Researcher: The starting design is a 76-residue minibinder against a PemK/MazF family toxin from a type II toxin-antitoxin system of Dysosmobacter.

Target sequence: MKKRKQNLPRPAVHRMELWWAALPTVPGHVQRGTRPVVIVSNDLGNASSPVVSVVPCTTQRHKPALPTHVYLRGYGLSSGSIAMCEQVMPLDKSCLLRHIGTVYGWYDRLAIQHALATQLGIDLCINLAA

Starting binder: MTMKELIEIIEEVIRQFKMKSKRGELTQFNISLNKKLYPALKKEFKKSLKQNPAPEDVKEFEEKLKELKKLIKEAQ

Backbone model:
């Protein structure tokens, strides 16, 4: 007989969702603590893997902005937040605590995609007809 | 893509640019994104002209395109 908690499905997660997440404690300049994250992994992987790729967000505006920072407002966020795309990281789905909302604005989605591509050294062509 | 659809797209690009600029939230990547969007918009504009759009819509898009170019230049 399976234990009840071992039979509970992991929450469904989709690309561009915002979640409160408990980030692991790691040394150095990587973001940590409980904070919003943007799910940036593709939905095929999101459906089949316990691990997703996320971009952590911060409300701290005193630090010099990096070119990979994307400002987000709305979508269920209580205040303006900065998606720090240079800090994209793997995260186990068990660290996703609460769904906040979804980045449904096409401009913000494109801004995140562009910042990630640039961070990773990928040239991205924009095709408005797609 | 129709000229009216293109107008909606460029209006949103301009709106986002102005809103982020007003809030001090315009990043170099927003500027870089808009610099990539500008030629993509021009490409779709040329294709849309072949559909014989209303002259007032053509004029409106051209004015928006000039405005976007000015915004990008001022932000650099």
């Amino acid at each position: 007989m399976k234990k009840r908690k071992q039979n509970l499905p992991r929450p469904a997660v989709h690309r561009m969702e915002l979640w409160w997440a408990a980030l692991p404690t790691v040394p150095g300049h990587v973001q940590r603590g409980t904070r919003p994250v943007v799910i940036v992994s593709n939905d095929l992987g999101n459906a089949s893997s316990p691990v997703v790729s996320v971009v952590p967000c911060t409300t701290q505006r005193h630090k010099p902005a990096l070119p990979t920072h994307v400002y987000l407002r709305g979508y269920g966020l209580s205040s303006g937040s900065i998606a720090m795309c240079e800090q994209v990281m793997p995260l186990d789905k068990s660290c996703l605590l609460r769904h906040i909302g979804t980045v449904y604005g096409w401009y913000d989605r494109l801004a995140i995609q562009h910042a990630l591509a640039t961070q990773l050294g990928i040239d991205l062509c924009i095709n408005l007809a797609a | 893509m129709t000229m009216k659809e293109l107008i909606e797209i460029i209006e949103e690009v301009i709106r986002q640019f102005k809103m982020k600029s007003k809030r001090g939230e315009l990043t170099q990547f927003n500027i870089s994104l808009n610099k990539k969007l500008y030629p993509a918009l021009k490409k779709e504009f040329k294709k849309s002209l072949k559909q014989n759009p209303a002259p007032e819509d053509v004029k409106e898009f051209e004015e928006k395109l000039k405005e976007l170019k000015k915004l990008i230049k001022e932000a650099q």

How does it sit on the target?

Modeller: The structures and the changes in binding are all computed, and no measurement confirms them. The binder's first helix lies against target Trp106 and Tyr107, and Glu25 in the following loop forms salt bridges with target Arg61 and Arg73. Its second helix runs from target Pro67, across the helix bearing Leu110, Ala111 and His114, to Ile126 and Leu128 in the target's tail. This design is the current lead, against which a variant is compared.

Researcher: What does L37Q do? Binder Leu37, in the second helix, rests against target Leu110 and Ile126.

Modeller: The variant is predicted to bind far worse and is dropped. It has no reliable placement, so its contacts are unknown. A polar amide between two hydrophobic side chains probably gives up water without finding hydrogen-bond partners.

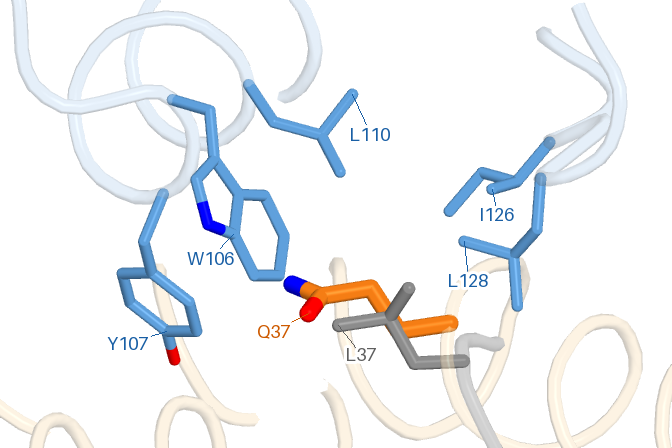
L37Q is overlaid on the earlier design's pose, with the old side chain gray, the new one orange, and target residues including Leu110 and Ile126 blue. The close-ups each come from a single predicted structure, whose polar contacts are dashed; the discussion ignores those that don't recur across predictions.

Researcher: A turn earlier, binder Leu33 sits among target Tyr107, Leu110, Ala111 and His114. What about L33W?

Modeller: Predicted binding is worse, so leucine stays. The pose is uncertain, but tryptophan may be too bulky to fit so close to the target helix.

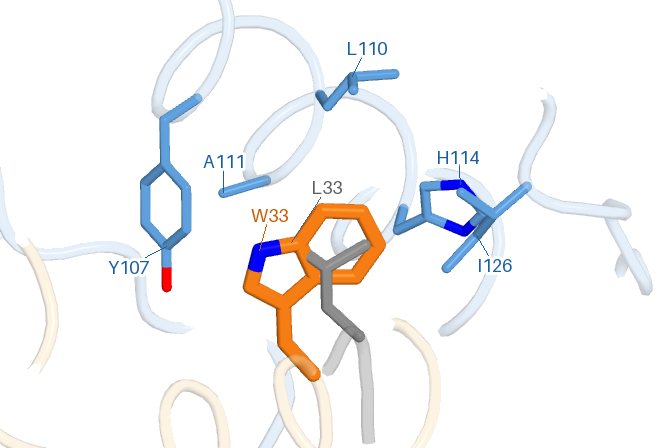
L33W is shown with target Tyr107, Leu110, Ala111 and His114.

Researcher: E44L changes a second-helix glutamate that leans on target Leu128. How does it fare?

Modeller: It is predicted to bind about the same and is not kept. The leucine still meets target Leu128. Among other shifts, binder Lys36 gains a salt bridge to target Asp123, while binder Met1 and Ala40 lose touch with Leu128. The gains and losses may cancel.

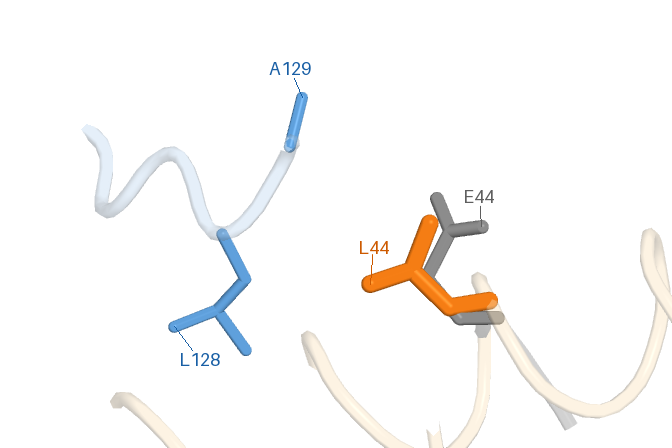
E44L appears beside target Leu128 and Ala129.

Researcher: And N34I? Binder Asn34, in the second helix, lies against target Tyr107 and hydrogen-bonds to it.

Modeller: Predicted binding hardly moves, and asparagine remains. Isoleucine touches that tyrosine without the hydrogen bond. Elsewhere, binder Glu25 loses its bridge to target Arg61, and the backbone of binder Phe29 gains a hydrogen bond to target His114. Nonpolar contact may make up for the amide.

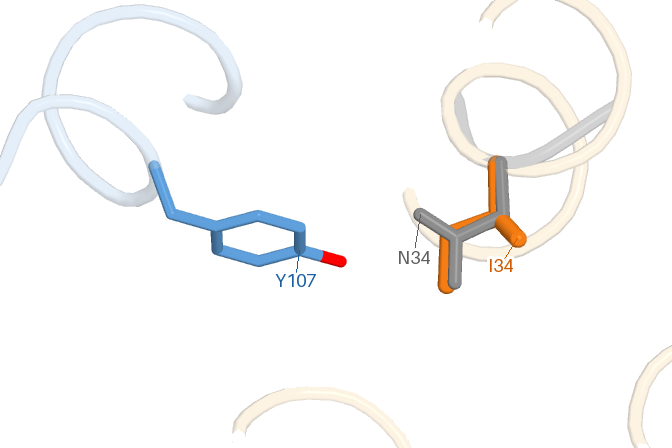
N34I is drawn with target Tyr107.

Researcher: Binder Ala40, on the same helix, touches target Leu128. What happens with A40M?

Modeller: That variant is predicted to bind worse and is set aside. No dependable pose emerges. The helix probably passes too near the target's tail to admit a long side chain.

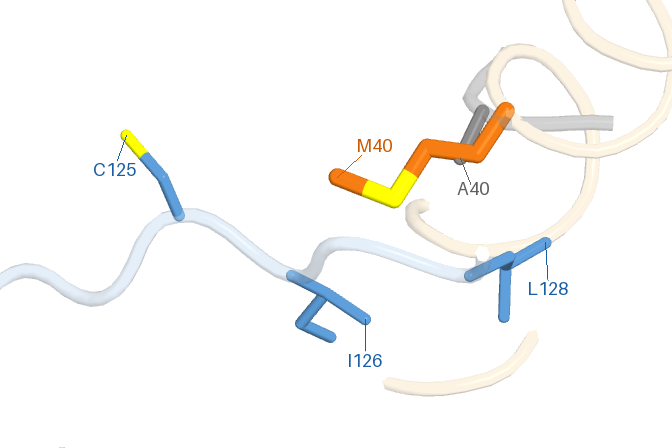
A40M is shown near target Cys125, Ile126 and Leu128.

Researcher: M1Y alters the binder's N-terminal residue, which also contacts target Leu128. What is the result?

Modeller: Binding is predicted to be worse, so methionine is retained. The tyrosine touches target Leu128 and Ala129 and hydrogen-bonds to the backbone of Leu128. These added contacts do not explain the decline.

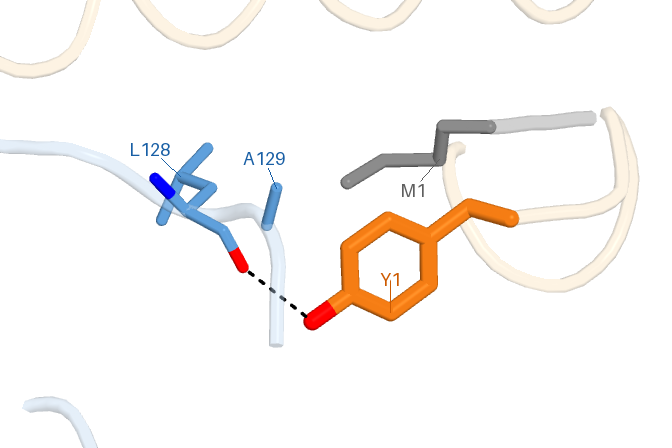
M1Y appears with target Leu128 and Ala129.

Researcher: What does L33Q do to the binder leucine lying among target Tyr107, Leu110, Ala111 and His114?

Modeller: It is predicted to bind worse, and the current lead stands. Its placement is unresolved, but glutamine is probably too polar for this patch. Together with the tryptophan variant, it suggests that both size and hydrophobicity matter here.

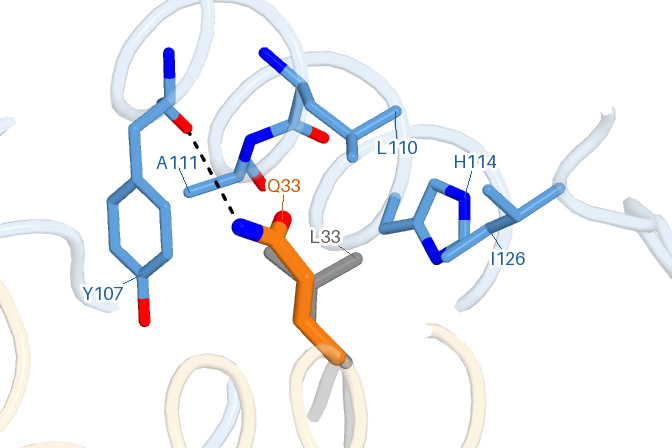
L33Q is drawn among target Tyr107, Leu110, Ala111 and His114.

Researcher: Binder Asn30, early in the second helix, only grazes target Tyr107 and Ala111. How about N30W?

Modeller: The prediction is for worse binding, and the mutation is discarded. Without a trustworthy pose, I can only infer that the broad, rigid indole fits poorly in these surroundings.

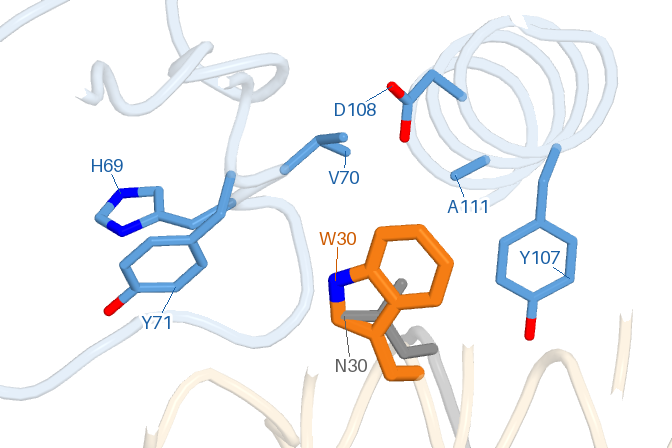
N30W is shown with nearby target residues including Tyr71, Tyr107 and Ala111.

Researcher: In the first helix, binder Glu12 lies against target Trp106. What comes of E12W?

Modeller: This variant is predicted to bind worse, so glutamate stays. Its contacts cannot be assigned with confidence. Two tryptophans can stack, but only with suitable geometry, and here the extra bulk may disturb how the helix sits.

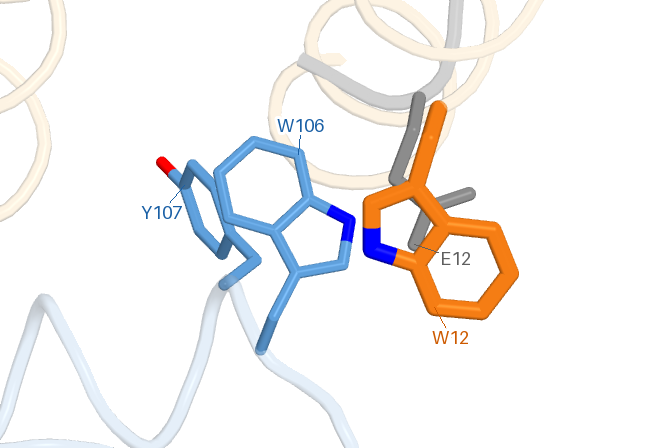
E12W appears beside target Trp106 and Tyr107.

Researcher: Its binder neighbour Val13 also touches target Trp106. And V13M?

Modeller: Predicted binding is essentially unchanged, and the current lead keeps valine. Methionine reaches both target Trp106 and Tyr107. The wider contact may be offset by the cost of ordering a flexible side chain.

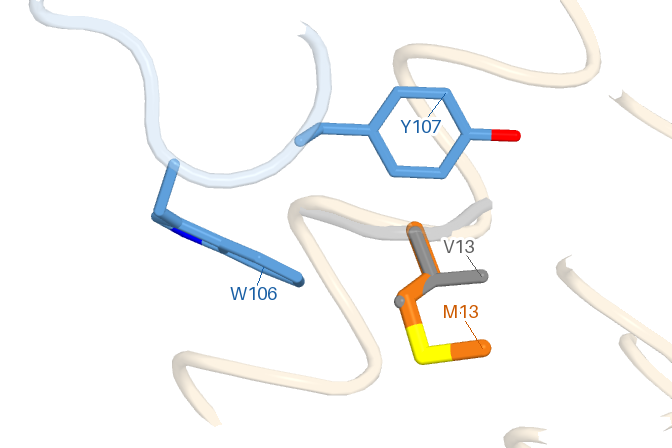
V13M is drawn with target Trp106 and Tyr107.

Researcher: What about L37V, where the binder's leucine meets target Leu110 and Ile126?

Modeller: It is predicted to bind worse and is not adopted. The pose is unclear. Valine is hydrophobic, but shorter and less favorable in a helix. Given the larger predicted loss with glutamine, this position seems to need both nonpolar character and leucine's reach.

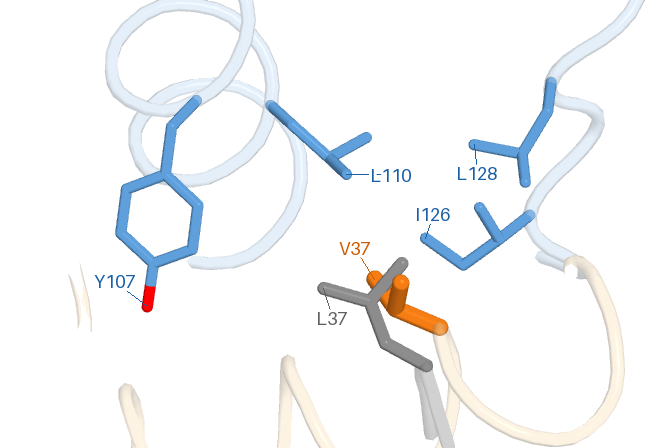
L37V is shown with target Tyr107, Leu110, Ile126 and Leu128.

Researcher: Binder Phe29, near the start of the second helix, contacts target Pro67, Thr68, His114, Ala115 and Thr118. What does F29M do?

Modeller: The variant is predicted to bind far better and becomes the current lead. Methionine keeps target Pro67, His114 and Ala115, leaves the two threonines, and reaches Val70 and Ala111. Binder Lys36 also gains a salt bridge to target Asp123. A flexible nonpolar chain probably fits the recess between the target's loop and helix more closely than a rigid ring does.

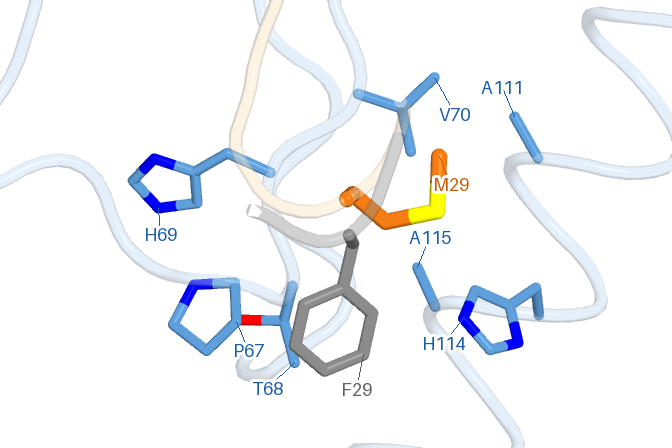
F29M appears among target residues including Pro67, Val70, Ala111, His114 and Ala115.

Researcher: With Met29 in place, what about G24W? This glycine, in the binder's loop, hydrogen-bonds through its backbone to target Arg61.

Modeller: Binding is predicted to stay about level, so glycine remains. Tryptophan merely brushes target Arg61 and Tyr71, without that hydrogen bond, while binder Glu44 picks up target Ala129. The ring seems to bury too little surface to help.

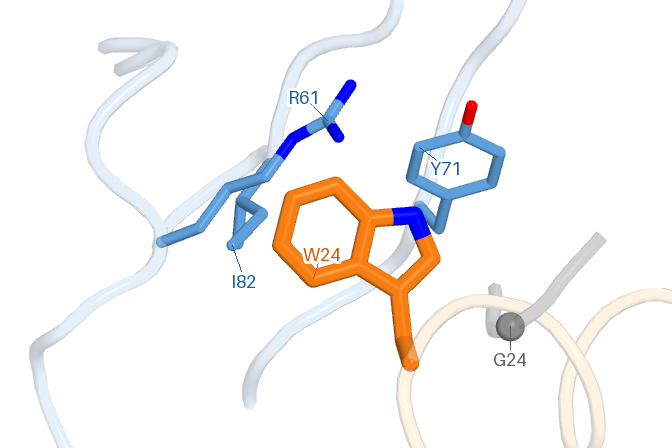
G24W is drawn with target Arg61, Tyr71 and Ile82.

Researcher: Binder Gln16, in the first helix, rests on target Tyr107. How does Q16F fare?

Modeller: It is predicted to bind far worse and is dropped. Phenylalanine still touches target Tyr107, which gains contact with binder Leu37 and loses its packing against binder Asn34. Binder Glu12 adds a hydrogen bond to target Trp106. These modest shifts do not account for so large a loss.

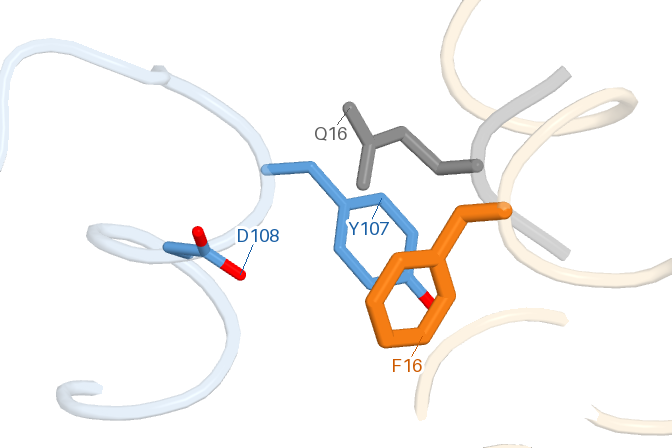
Q16F is shown beside target Tyr107 and Asp108.

Researcher: In the current lead, binder Asn30 makes only glancing contact with target Tyr107. What happens with N30Y?

Modeller: This variant is predicted to bind better and becomes the current lead, with Met29 carried along. The new ring lies against target Tyr71 and Tyr107, and the tyrosine hydrogen-bonds to the backbone of Tyr71. That apparently outweighs the losses: binder Lys20 and Asn34 stop packing against target Tyr107, and Lys20 gives up its salt bridge to target Asp108. A narrower ring tipped with a hydroxyl may suit a space that tryptophan does not, though the tryptophan variant has Phe29 as its binder neighbour, so the comparison is imperfect.

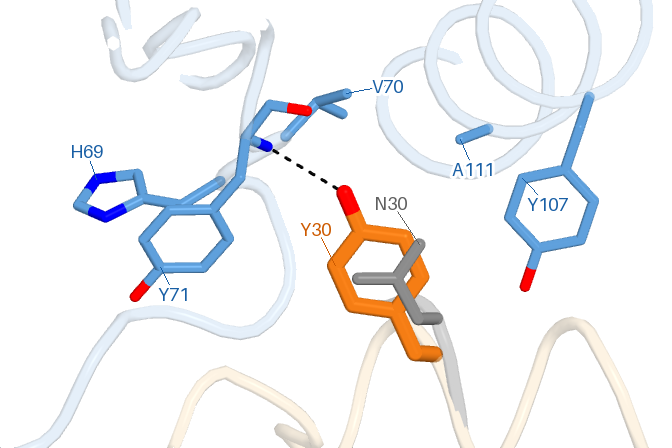
N30Y appears with target His69, Val70, Tyr71, Tyr107 and Ala111.

Researcher: E62K reverses a charge in the binder's third helix, where Glu62 has no lasting contact with the target. What follows?

Modeller: The variant is predicted to bind much as before and is not kept. Lysine finds no stable partner on the target either, and is probably too distant for its charge to matter.

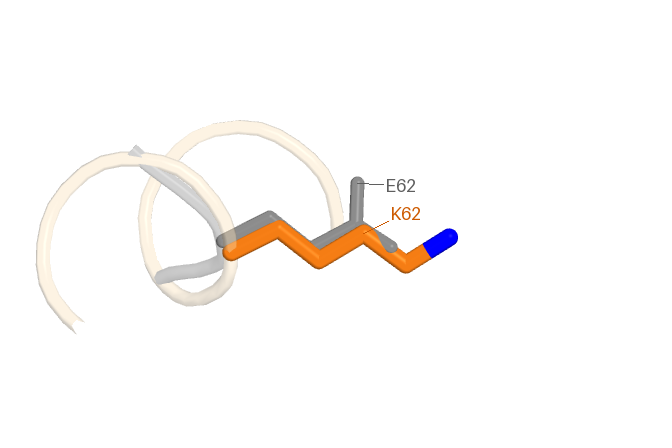
E62K is shown with no target residue near enough to draw.

Researcher: And E44Q, at the binder glutamate that leans on target Leu128?

Modeller: No real change in binding is predicted, so glutamate stays. Glutamine just skims target Leu128 and Ala129. Since leucine is also neutral in effect here, this edge position seems to depend little on charge or polarity.

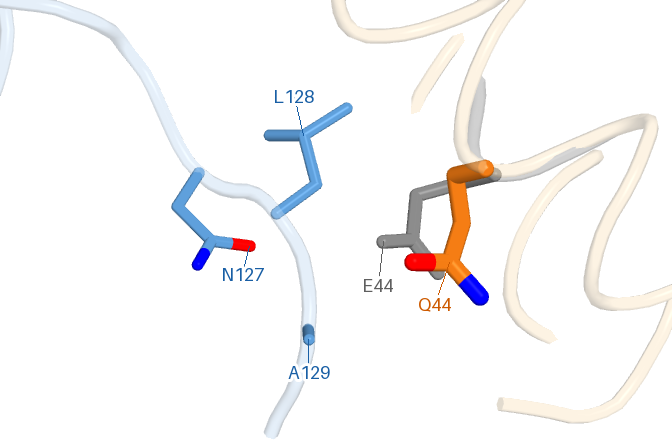
E44Q is drawn near target Asn127, Leu128 and Ala129.

Researcher: Binder Ser48, further along the second helix, makes no consistent contact with the target. What does S48L do?

Modeller: It is predicted to bind about equally well, leaving the current lead in place. Leucine does not engage the target either, presumably because it lies beyond the interface.

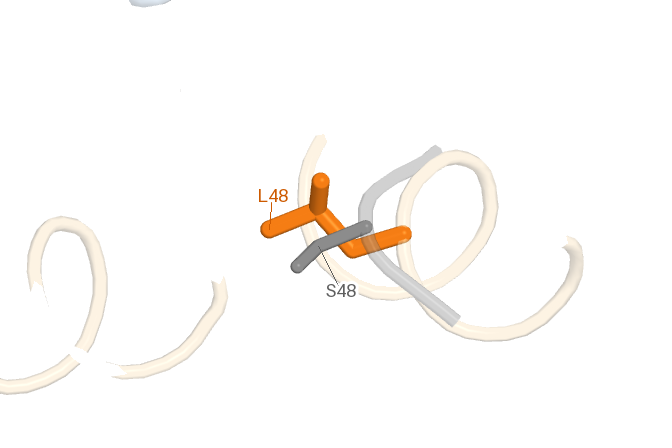
S48L appears without target residues, as none is close enough.

Researcher: Which design comes out best overall?

Modeller: The one carrying F29M and N30Y. It is predicted to bind far better than the starting design, and its interface is modelled with confidence.

Its sequence is: MTMKELIEIIEEVIRQFKMKSKRGELTQMYISLNKKLYPALKKEFKKSLKQNPAPEDVKEFEEKLKELKKLIKEAQ

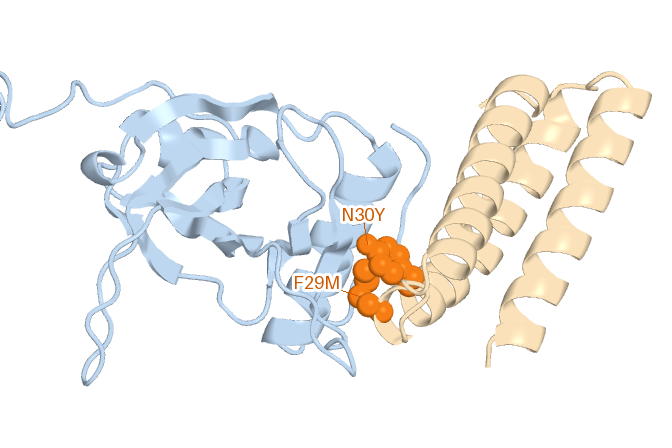
The whole final complex shows the target in pale blue and the binder in pale orange, with the side chains changed by F29M and N30Y as orange spheres.

Researcher: So what does this target want from a binder?

Modeller: The predictions favor an interface carried by the binder's second helix, with side chains closely matched to the space. At position 29 they favor flexible, nonpolar methionine, reaching target Pro67, Val70, His114 and Ala115. At 30 they favor tyrosine, which spans target Tyr71 and Tyr107 and hydrogen-bonds to the target backbone. Binder positions 33 and 37 do best with leucine, and 40 with small alanine.

Around that core, the best design has binder Glu25 paired with target Arg61 and Arg73, binder Ser32 with target His114, and binder Lys36 with target Asp123, although no variant tests those positions directly. In the first helix, the predictions favor keeping Glu12 and Gln16 against target Trp106 and Tyr107.

On the binder, they argue against glutamine at 33 or 37, valine at 37, methionine at 40, tryptophan at 12, 30 or 33, phenylalanine at 16 and tyrosine at 1. The mutations at 13, 24, 34, 44, 48 and 62 make little predicted difference. Extra bulk or extra contacts alone are a poor guide, since the predicted gains come from side chains that appear to fit where the target's Pro67 to Tyr71 stretch meets its helix.